# Reading a nanobody interface with a DUF2794 protein

The starting design is a nanobody (VHH) that meets its target, a DUF2794 domain-containing protein from Alphaproteobacteria, with all three CDR loops and part of its framework.

Target sequence: MKNINTISHKNINKSNLYFTRKEFSKILNYYSLGVAKGNWRDYSINFTKYEAYFHFYKNTSEKPSISIIKNKSKKNNFRVYYGFREPLFSNKLENLFSYINRKNIRLIKR

Starting nanobody: QVQLQESGGGLVQAGGSLRLSCAASGSISDFDLLGWYRQAPGKQRELVAVIVGENISYADSVKGRFTISRDNAKNTVYLQMDSLRPEDTAVYYCNALRYGYVLEEYWGQGTQVTVSS

In silico complex, binder last:
């Protein structure tokens, strides 16, 4: 019998890099708005010693459609990958969201 | 710390309704995300409905037919499913995420929904 009352606590390695609560809330809210628009349907979150990841997935498990990554840099500590494109770096998450929005609009027009 | 248990699944004819419940063993009032996912045989898991803060979002395939809600007093999340279609057949999982002192991610065991034509 398979009973998945699953508890997953991803953290409590003090050497890992994490999103702040404010950063996490911004990304999560942006994710949920994209669900309403049909842009993506799933997510994954991962933390390592050097980087924190928040991935959005369309309808496949192979590759994320969006990857938002925080690093330890003092400048431009966030970056976003839109598919296989070169990443955009910024010190503000809002700039990453604006970038994604612009790319989505251009795809719809074509 | 928190356990999620789904109920309310079953067999229903197309056009029918079901209400799924996800009972939590603890408070859900401070969760950052409460949601329902589904997975049909041979398909990838997909989001159905999600509550993030005060925002509610639905997958396009269920918009207008499904309603997610929460009752914090009963520590329960609901999925009201109306106008069911055979393509809604899947195992439905409830999911909760809390990002406080640690990241807490919870999944229920799933409940089977089968919609016959």
């Amino acid at each position: 019998m398979k009973n998945i009352n699953t508890i997953s606590h991803k953290n409590i390695n003090k050497s890992n890099l994490y999103f702040t609560r404010k950063e996490f809330s911004k990304i999560l809210n942006y994710y949920s708005l994209g669900v309403a628009k049909g842009n993506w349907r799933d997510y994954s979150i991962n933390f390592t010693k050097y980087e924190a990841y928040f991935h959005f997935y369309k309808n496949t498990s192979e590759k994320p459609s969006i990857s938002i990554i925080k690093n330890k840099s003092k400048k431009n500590n966030f970056r976003v990958y839109y598919g296989f494109r070169e990443p955009l770096f910024s010190n503000k998450l809002e700039n990453l969201f604006s970038y994604i929005n612009r790319k989505n609009i251009r795809l719809i027009k074509r | 710390q928190v356990q999620l248990q789904e109920s309310g699944g079953g067999l229903v004819q197309a056009g029918g309704s079901l209400r799924l419940s996800c009972a939590a063993s603890g408070s859900i009032s401070d969760f950052d995300l409460l949601g329902w996912y589904r997975q049909a045989p041979g398909k990838q898991r997909e989001l159905v409905a999600v509550i993030v803060g005060e925002n509610i979002s639905y997958a396009d395939s269920v918009k207008g037919r499904f309603t997610i809600s929460r009752d914090n007093a009963k520590n329960t999340v609901y999925l009201q499913m109306d106008s069911l279609r055979p393509e809604d057949t899947a195992v439905y999982y409830c999911n909760a995420l809390r990002y406080g002192y640690v990241l807490e991610e919870y999944w229920g065991q799933g409940t089977q929904v089968t919609v016959s034509s």

Numbering runs sequentially along each chain and follows no antibody scheme. However plausible they look, the structures and binding effects here are computed predictions, not measurements.

The binder's CDR1 and CDR2 lie along a helical face of the target, from Arg21 to Ala36. CDR3 sets Leu97, Tyr99 and Leu103 against a hydrophobic patch formed by the target's helix residue Phe24 and strand residues Tyr43, Ile45 and Phe47. The framework adds salt bridges to target Arg41 and Asp42. Each step makes one mutation in the parent, meaning the best design so far.

## CDR3 at the aromatic patch

What happens when the binder's Tyr99, in CDR3, is mutated to Ser?

Result: Predicted binding is reduced. Tyr99 hydrogen-bonds to the backbone of target Phe19 and lies against Phe19, Arg21, Phe24 and Phe47. With Ser, the binder cannot be placed reliably. Ser keeps a hydroxyl, but probably lacks the reach for that bond and the surface to cover the aromatic rings.

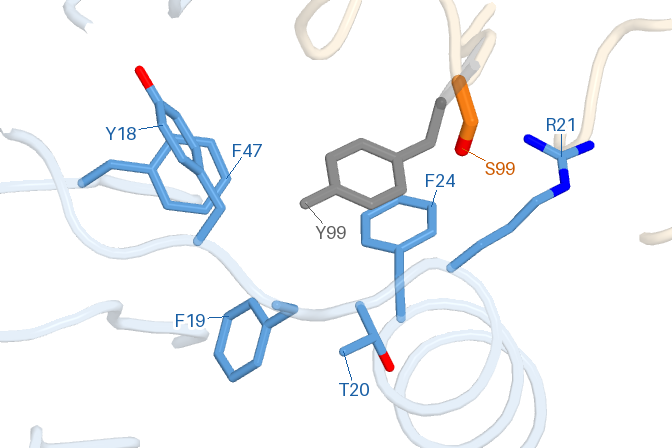
Tyr99 (gray) to Ser (orange), overlaid on the parent's pose, with target Phe19, Arg21, Phe24 and Phe47 in blue. Dashes in these pictures mark polar contacts in a single prediction; a bond that most other predictions lack is treated as absent in the text.

How does a longer side chain fare, with Tyr99 to Arg?

Result: Predicted binding is weaker, so Tyr99 stays. Again no dependable arrangement of the complex emerges. Arg has length, but it would put a positive charge near target Arg21 and among phenylalanines, a setting that likely suits a neutral ring better.

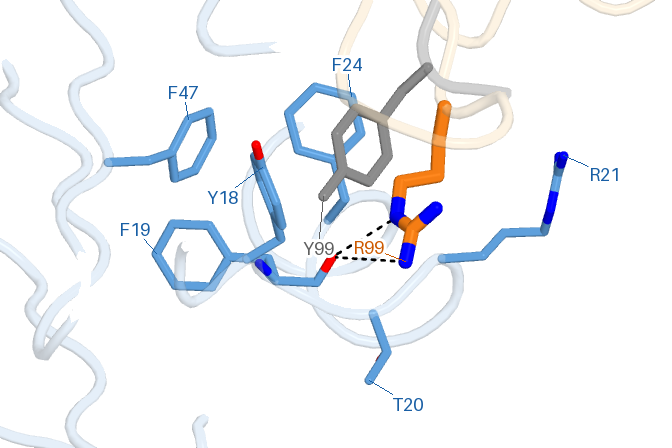
Tyr99 to Arg, with target Phe19, Arg21, Phe24 and Phe47.

## CDR2 and CDR1 on the helical face

In CDR2, what follows from mutating Ser57 to Tyr?

Result: Predicted binding is improved, and Tyr57 joins the parent. Ser57 hydrogen-bonds to the backbone of target Ser32 and touches Ala36. Tyr instead hydrogen-bonds to target Asn29 and rests against Ser32 and Leu33. A ring tipped with a hydroxyl seems well matched to this mix of polar and nonpolar surface.

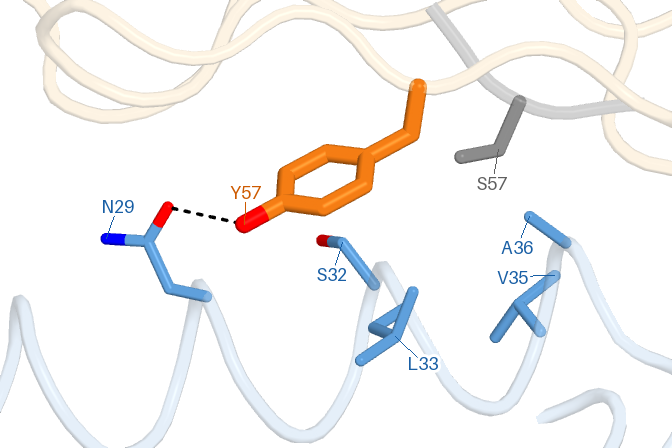
Ser57 to Tyr, with target Asn29, Ser32, Leu33 and Ala36.

What does Val52 to Trp do in the same loop?

Result: It is predicted to destabilize the complex greatly. Val52 sits against target Leu28 and Asn29, whereas the Trp variant has no trustworthy placement. The bulky indole may hold the loop away from the helix.

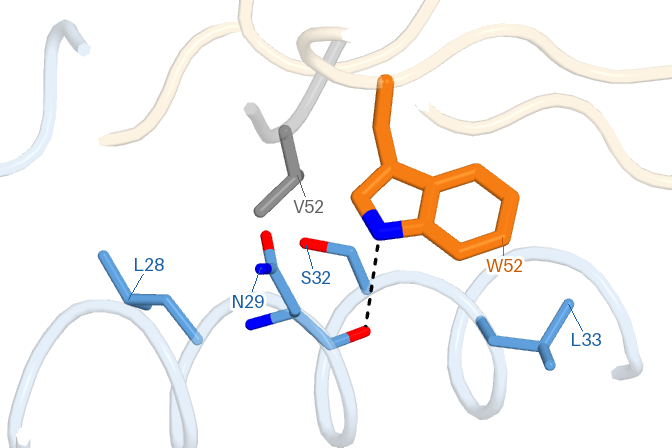
Val52 to Trp, with target Leu28, Asn29, Ser32 and Leu33.

What if the binder's Tyr57 is mutated to Asp?

Result: The predicted effect is negative. Asp hydrogen-bonds to target Ser32 and touches Ala36, much like the original Ser, but gives up Tyr's bond to Asn29 and its contact with Leu33. The short, charged side chain probably cannot span the same stretch of helix.

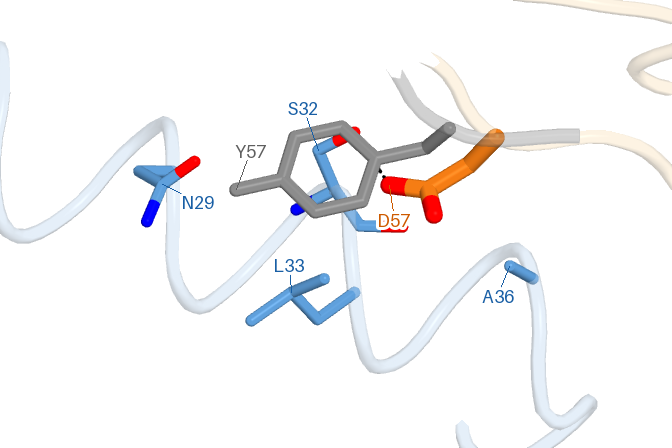
Tyr57 to Asp, with target Asn29, Ser32, Leu33 and Ala36.

Over in CDR1, how does Asp32 to Gln turn out?

Result: Predicted binding is much weaker, and Asp32 is kept. In the parent it forms a salt bridge with target Arg21 and touches Phe24. With Gln, the binder's position becomes uncertain. An amide can hydrogen-bond but carries no charge, so lost attraction to Arg21 is a likely cause.

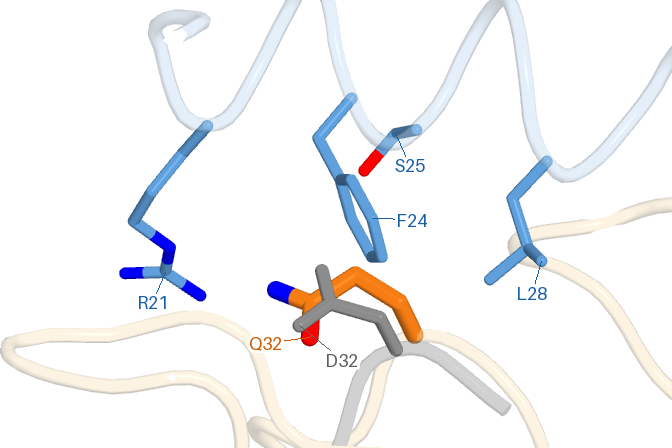
Asp32 to Gln, with target Arg21, Phe24, Ser25 and Leu28.

## Across the strands and the helical face

What is the effect of Leu103 to Val, in CDR3?

Result: This step is predicted to boost binding, and Val103 is carried forward. In the parent, Leu103 touches target Phe24 and Ile45 and shares a backbone hydrogen bond with His9. Val lies against Ile45 and Phe47. Elsewhere, binder Leu47 gains contact with target Ala36, while binder Gln44 and Tyr99 stop resting against target Asn59 and Arg21, respectively. These trades give no clear explanation, though a shorter side chain may settle more easily against the strands.

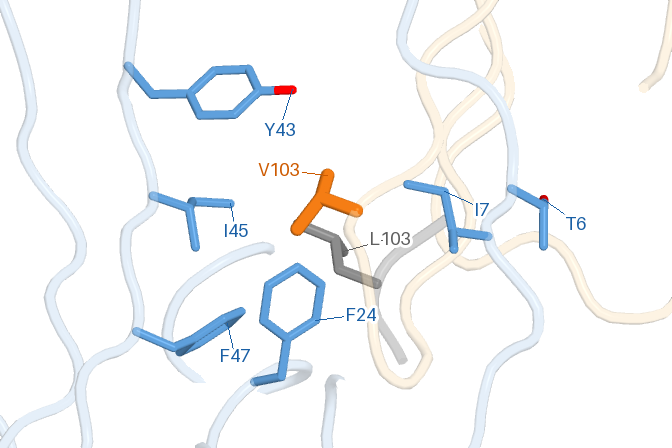
Leu103 to Val, with target Phe24, Tyr43, Ile45 and Phe47.

Back in CDR2, what comes of Tyr57 to Asn?

Result: Predicted binding is sharply reduced. Asn hydrogen-bonds to target Ser32 and touches Ser32, Leu33 and Ala36, but loses Asn29. Binder Leu47 also leaves target Ala36, while Tyr99 regains target Arg21. Since Asn is neutral and still reaches Leu33, neither avoiding a charge nor touching Leu33 seems sufficient. Ser, Asp and Asn all lack the ring and the bond to Asn29, which suggests that these give Tyr its advantage.

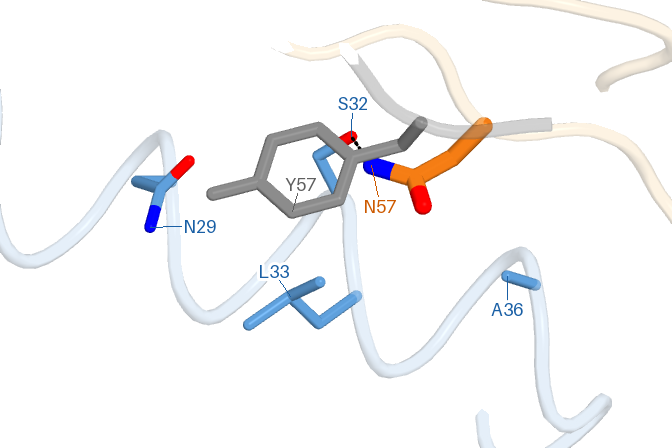
Tyr57 to Asn, with target Asn29, Ser32, Leu33 and Ala36.

How does the complex respond to Tyr101 to Asp, in CDR3?

Result: The predicted effect is strongly negative. Tyr101 only grazes target Tyr18, and Asp only grazes Ile12. The variant even gains a contact between binder Leu97 and target Leu28, and a backbone hydrogen bond between binder Glu105 and target Ser8. The contacts do not explain the loss, although a carboxylate may be costly beside nonpolar loop residues.

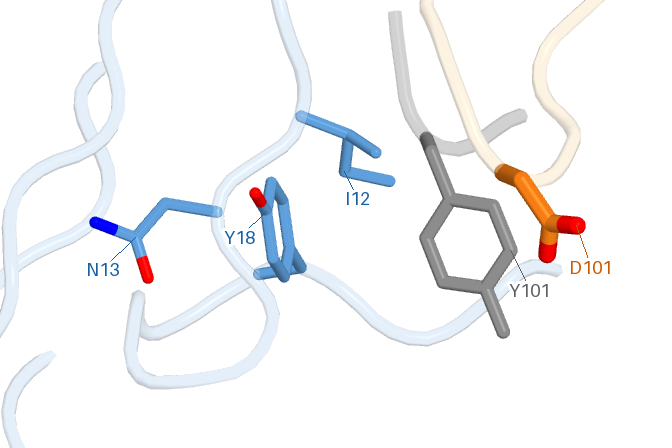
Tyr101 to Asp, with target Ile12, Asn13 and Tyr18.

What difference does one carbon make in the binder, with Val103 to Ile?

Result: The mutation is predicted to diminish binding, so Val103 remains. Ile keeps the contact with target Ile45 but exchanges Phe47 for Ile7, and binder Leu97 picks up target Leu28. Both Leu and Ile fall behind Val, which points to a preference for the smaller hydrophobic side chain.

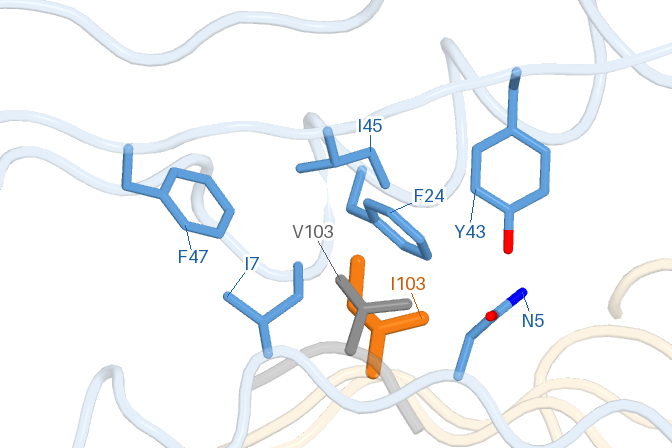
Val103 to Ile, with target Ile7, Phe24, Ile45 and Phe47.

And the same substitution in CDR2, Val50 to Ile?

Result: Predicted binding is far weaker. Val50 makes only glancing contact with target Ser32, yet the Ile variant yields no reliable complex. So faint a contact cannot account for this. The extra carbon might crowd neighboring binder residues and shift CDR2.

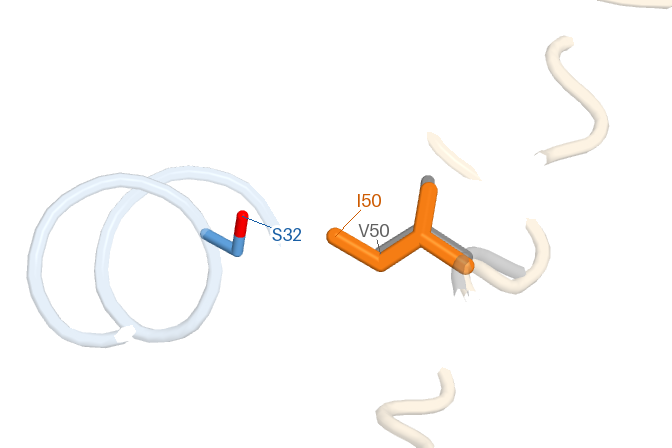
Val50 to Ile, with target Ser32.

## The rim and center of the interface

What happens when Gly100, in CDR3, is mutated to Asp?

Result: Predicted binding is much stronger, and Asp100 enters the parent. Gly100 has no consistent contact with the target, whereas Asp forms a salt bridge with target Arg21. The neighboring binder residue Tyr101 also settles against target Tyr18. The charge pair probably drives the gain, and replacing a flexible Gly may help steady the loop.

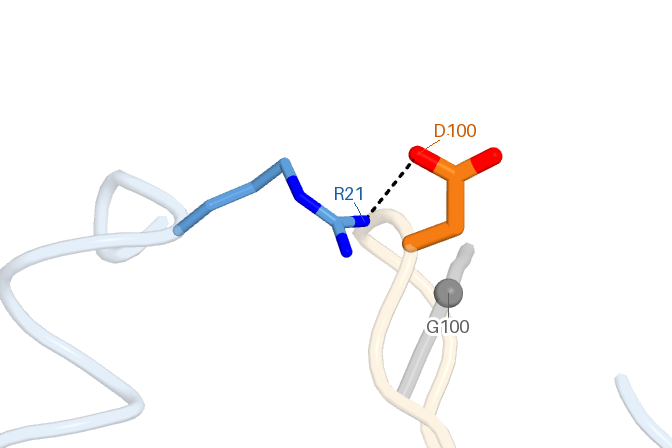
Gly100 to Asp, with target Arg21.

How does CDR2 take a flexible side chain, with Val52 to Met?

Result: Predicted binding is reduced. Met touches target Leu28 and Asn29 just as Val does, so the contacts alone offer no reason. Taken with the Trp variant, the result suggests a site sized for a compact residue, where more bulk costs more.

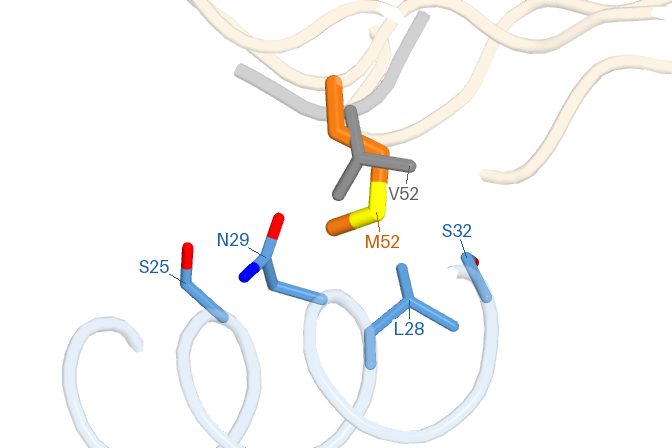
Val52 to Met, with target Ser25, Leu28, Asn29 and Ser32.

What about removing a methyl group from CDR2, with Ala59 to Gly?

Result: Predicted binding is essentially unchanged, and the parent keeps Ala59. Either residue merely brushes target Ala36, so the methyl group appears to contribute little.

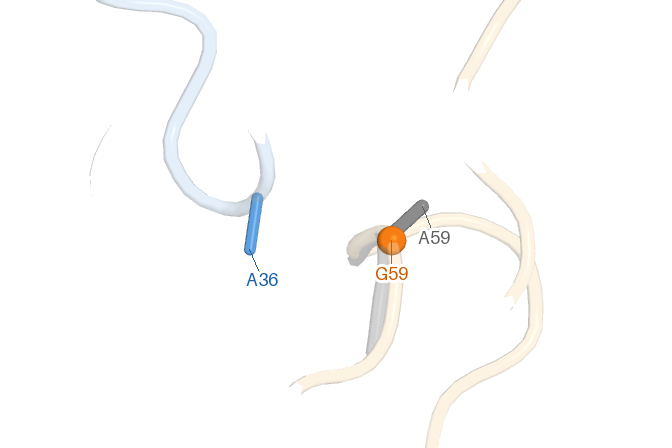
Ala59 to Gly, with target Ala36.

With Asp100 now beside it in the binder, how does Tyr99 to Arg fare?

Result: Predicted binding is greatly reduced. Tyr99 in this parent still hydrogen-bonds to the backbone of target Phe19 and nestles among Phe19, Arg21, Phe24 and Phe47. The Arg variant cannot be positioned with any certainty. An adjacent negative charge apparently does not compensate for losing the ring.

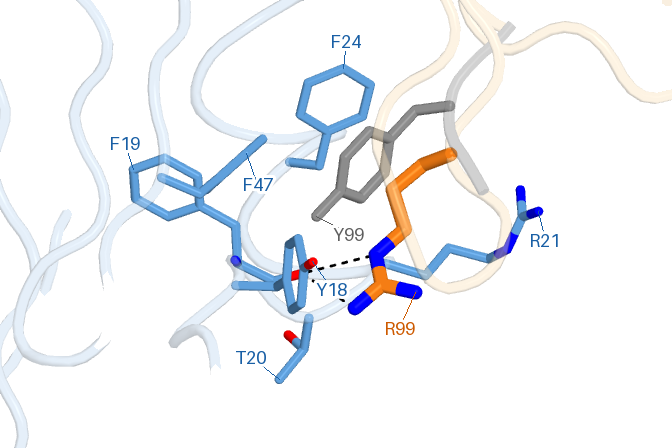
Tyr99 to Arg, with target Phe19, Arg21, Phe24 and Phe47.

Farther along CDR3, what does Glu104 to Pro do?

Result: It is predicted to destabilize the complex severely. Both residues only skim target His9, but contacts change elsewhere. The salt bridge with target Arg21 passes from binder Asp100 to Asp32, binder Glu105 stops resting against target Tyr43, and binder Val103 gains target Phe47. Pro restricts the backbone, so it may reshape the loop at its neighbors' expense.

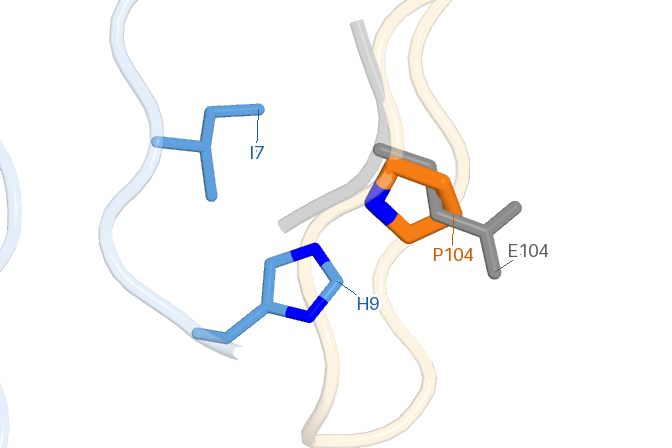
Glu104 to Pro, with target Ile7 and His9.

What follows from Leu97 to Tyr, near the start of CDR3?

Result: The predicted effect is large and negative, so Leu97 stays. Tyr touches target Phe24 and Tyr43 as Leu does, but binder Val103 loses target Ile45 and binder Glu105 no longer lies against target Tyr43. The larger, rigid ring probably pushes other parts of CDR3 off the strands.

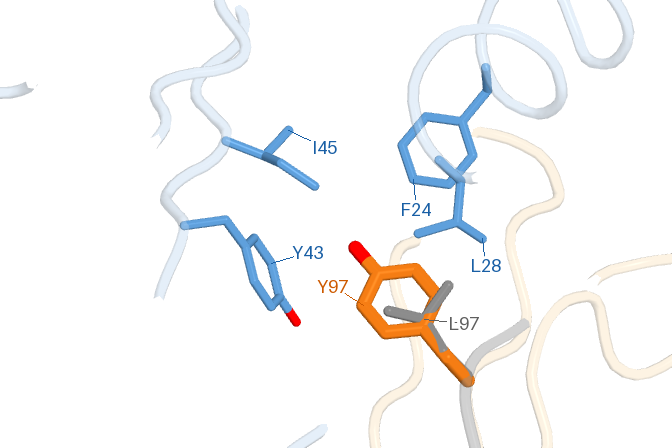
Leu97 to Tyr, with target Phe24, Leu28, Tyr43 and Ile45.

## The whole interface

The best design combines Ser57 to Tyr, Leu103 to Val and Gly100 to Asp. Its predicted binding is much stronger than that of the starting design, and its interface is modelled with confidence.

Final nanobody: QVQLQESGGGLVQAGGSLRLSCAASGSISDFDLLGWYRQAPGKQRELVAVIVGENIYYADSVKGRFTISRDNAKNTVYLQMDSLRPEDTAVYYCNALRYDYVVEEYWGQGTQVTVSS

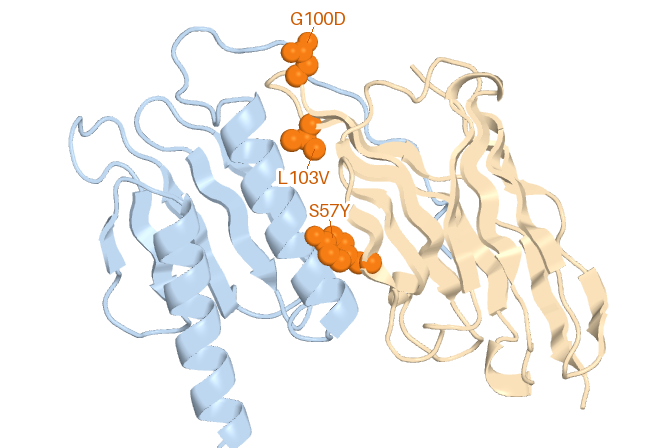
The final complex, with the target pale blue, the binder pale orange and the side chains that differ from the start as orange spheres.

The predictions favor a CDR3 that fits the target's hydrophobic patch closely. Binder Tyr99 supplies a ring among the phenylalanines and a hydrogen bond to the backbone of target Phe19. Binder Leu97 covers target Phe24 and Tyr43, and a compact Val103 meets target Phe24 and Ile45. On the helical face, the favored binder residues are a small Val52 against target Leu28 and Asn29, and Tyr57 reaching from target Asn29 to Leu33.

They also favor a negative charge facing target Arg21. Binder Asp100 provides that salt bridge in the final design. Asp32 provides it at the start and is worth keeping, although its replacement is tested only before Asp100 arrives.

The changes to avoid in the binder, by these predictions, are extra bulk at positions 50, 52, 97 and 103, short polar residues at 57, Ser or Arg at 99, Asp at 101 and Pro at 104. Light contact does not mean a position is free to change: Ala59 tolerates Gly, but the mutations tried at Val50, Tyr101 and Glu104 all greatly weaken predicted binding.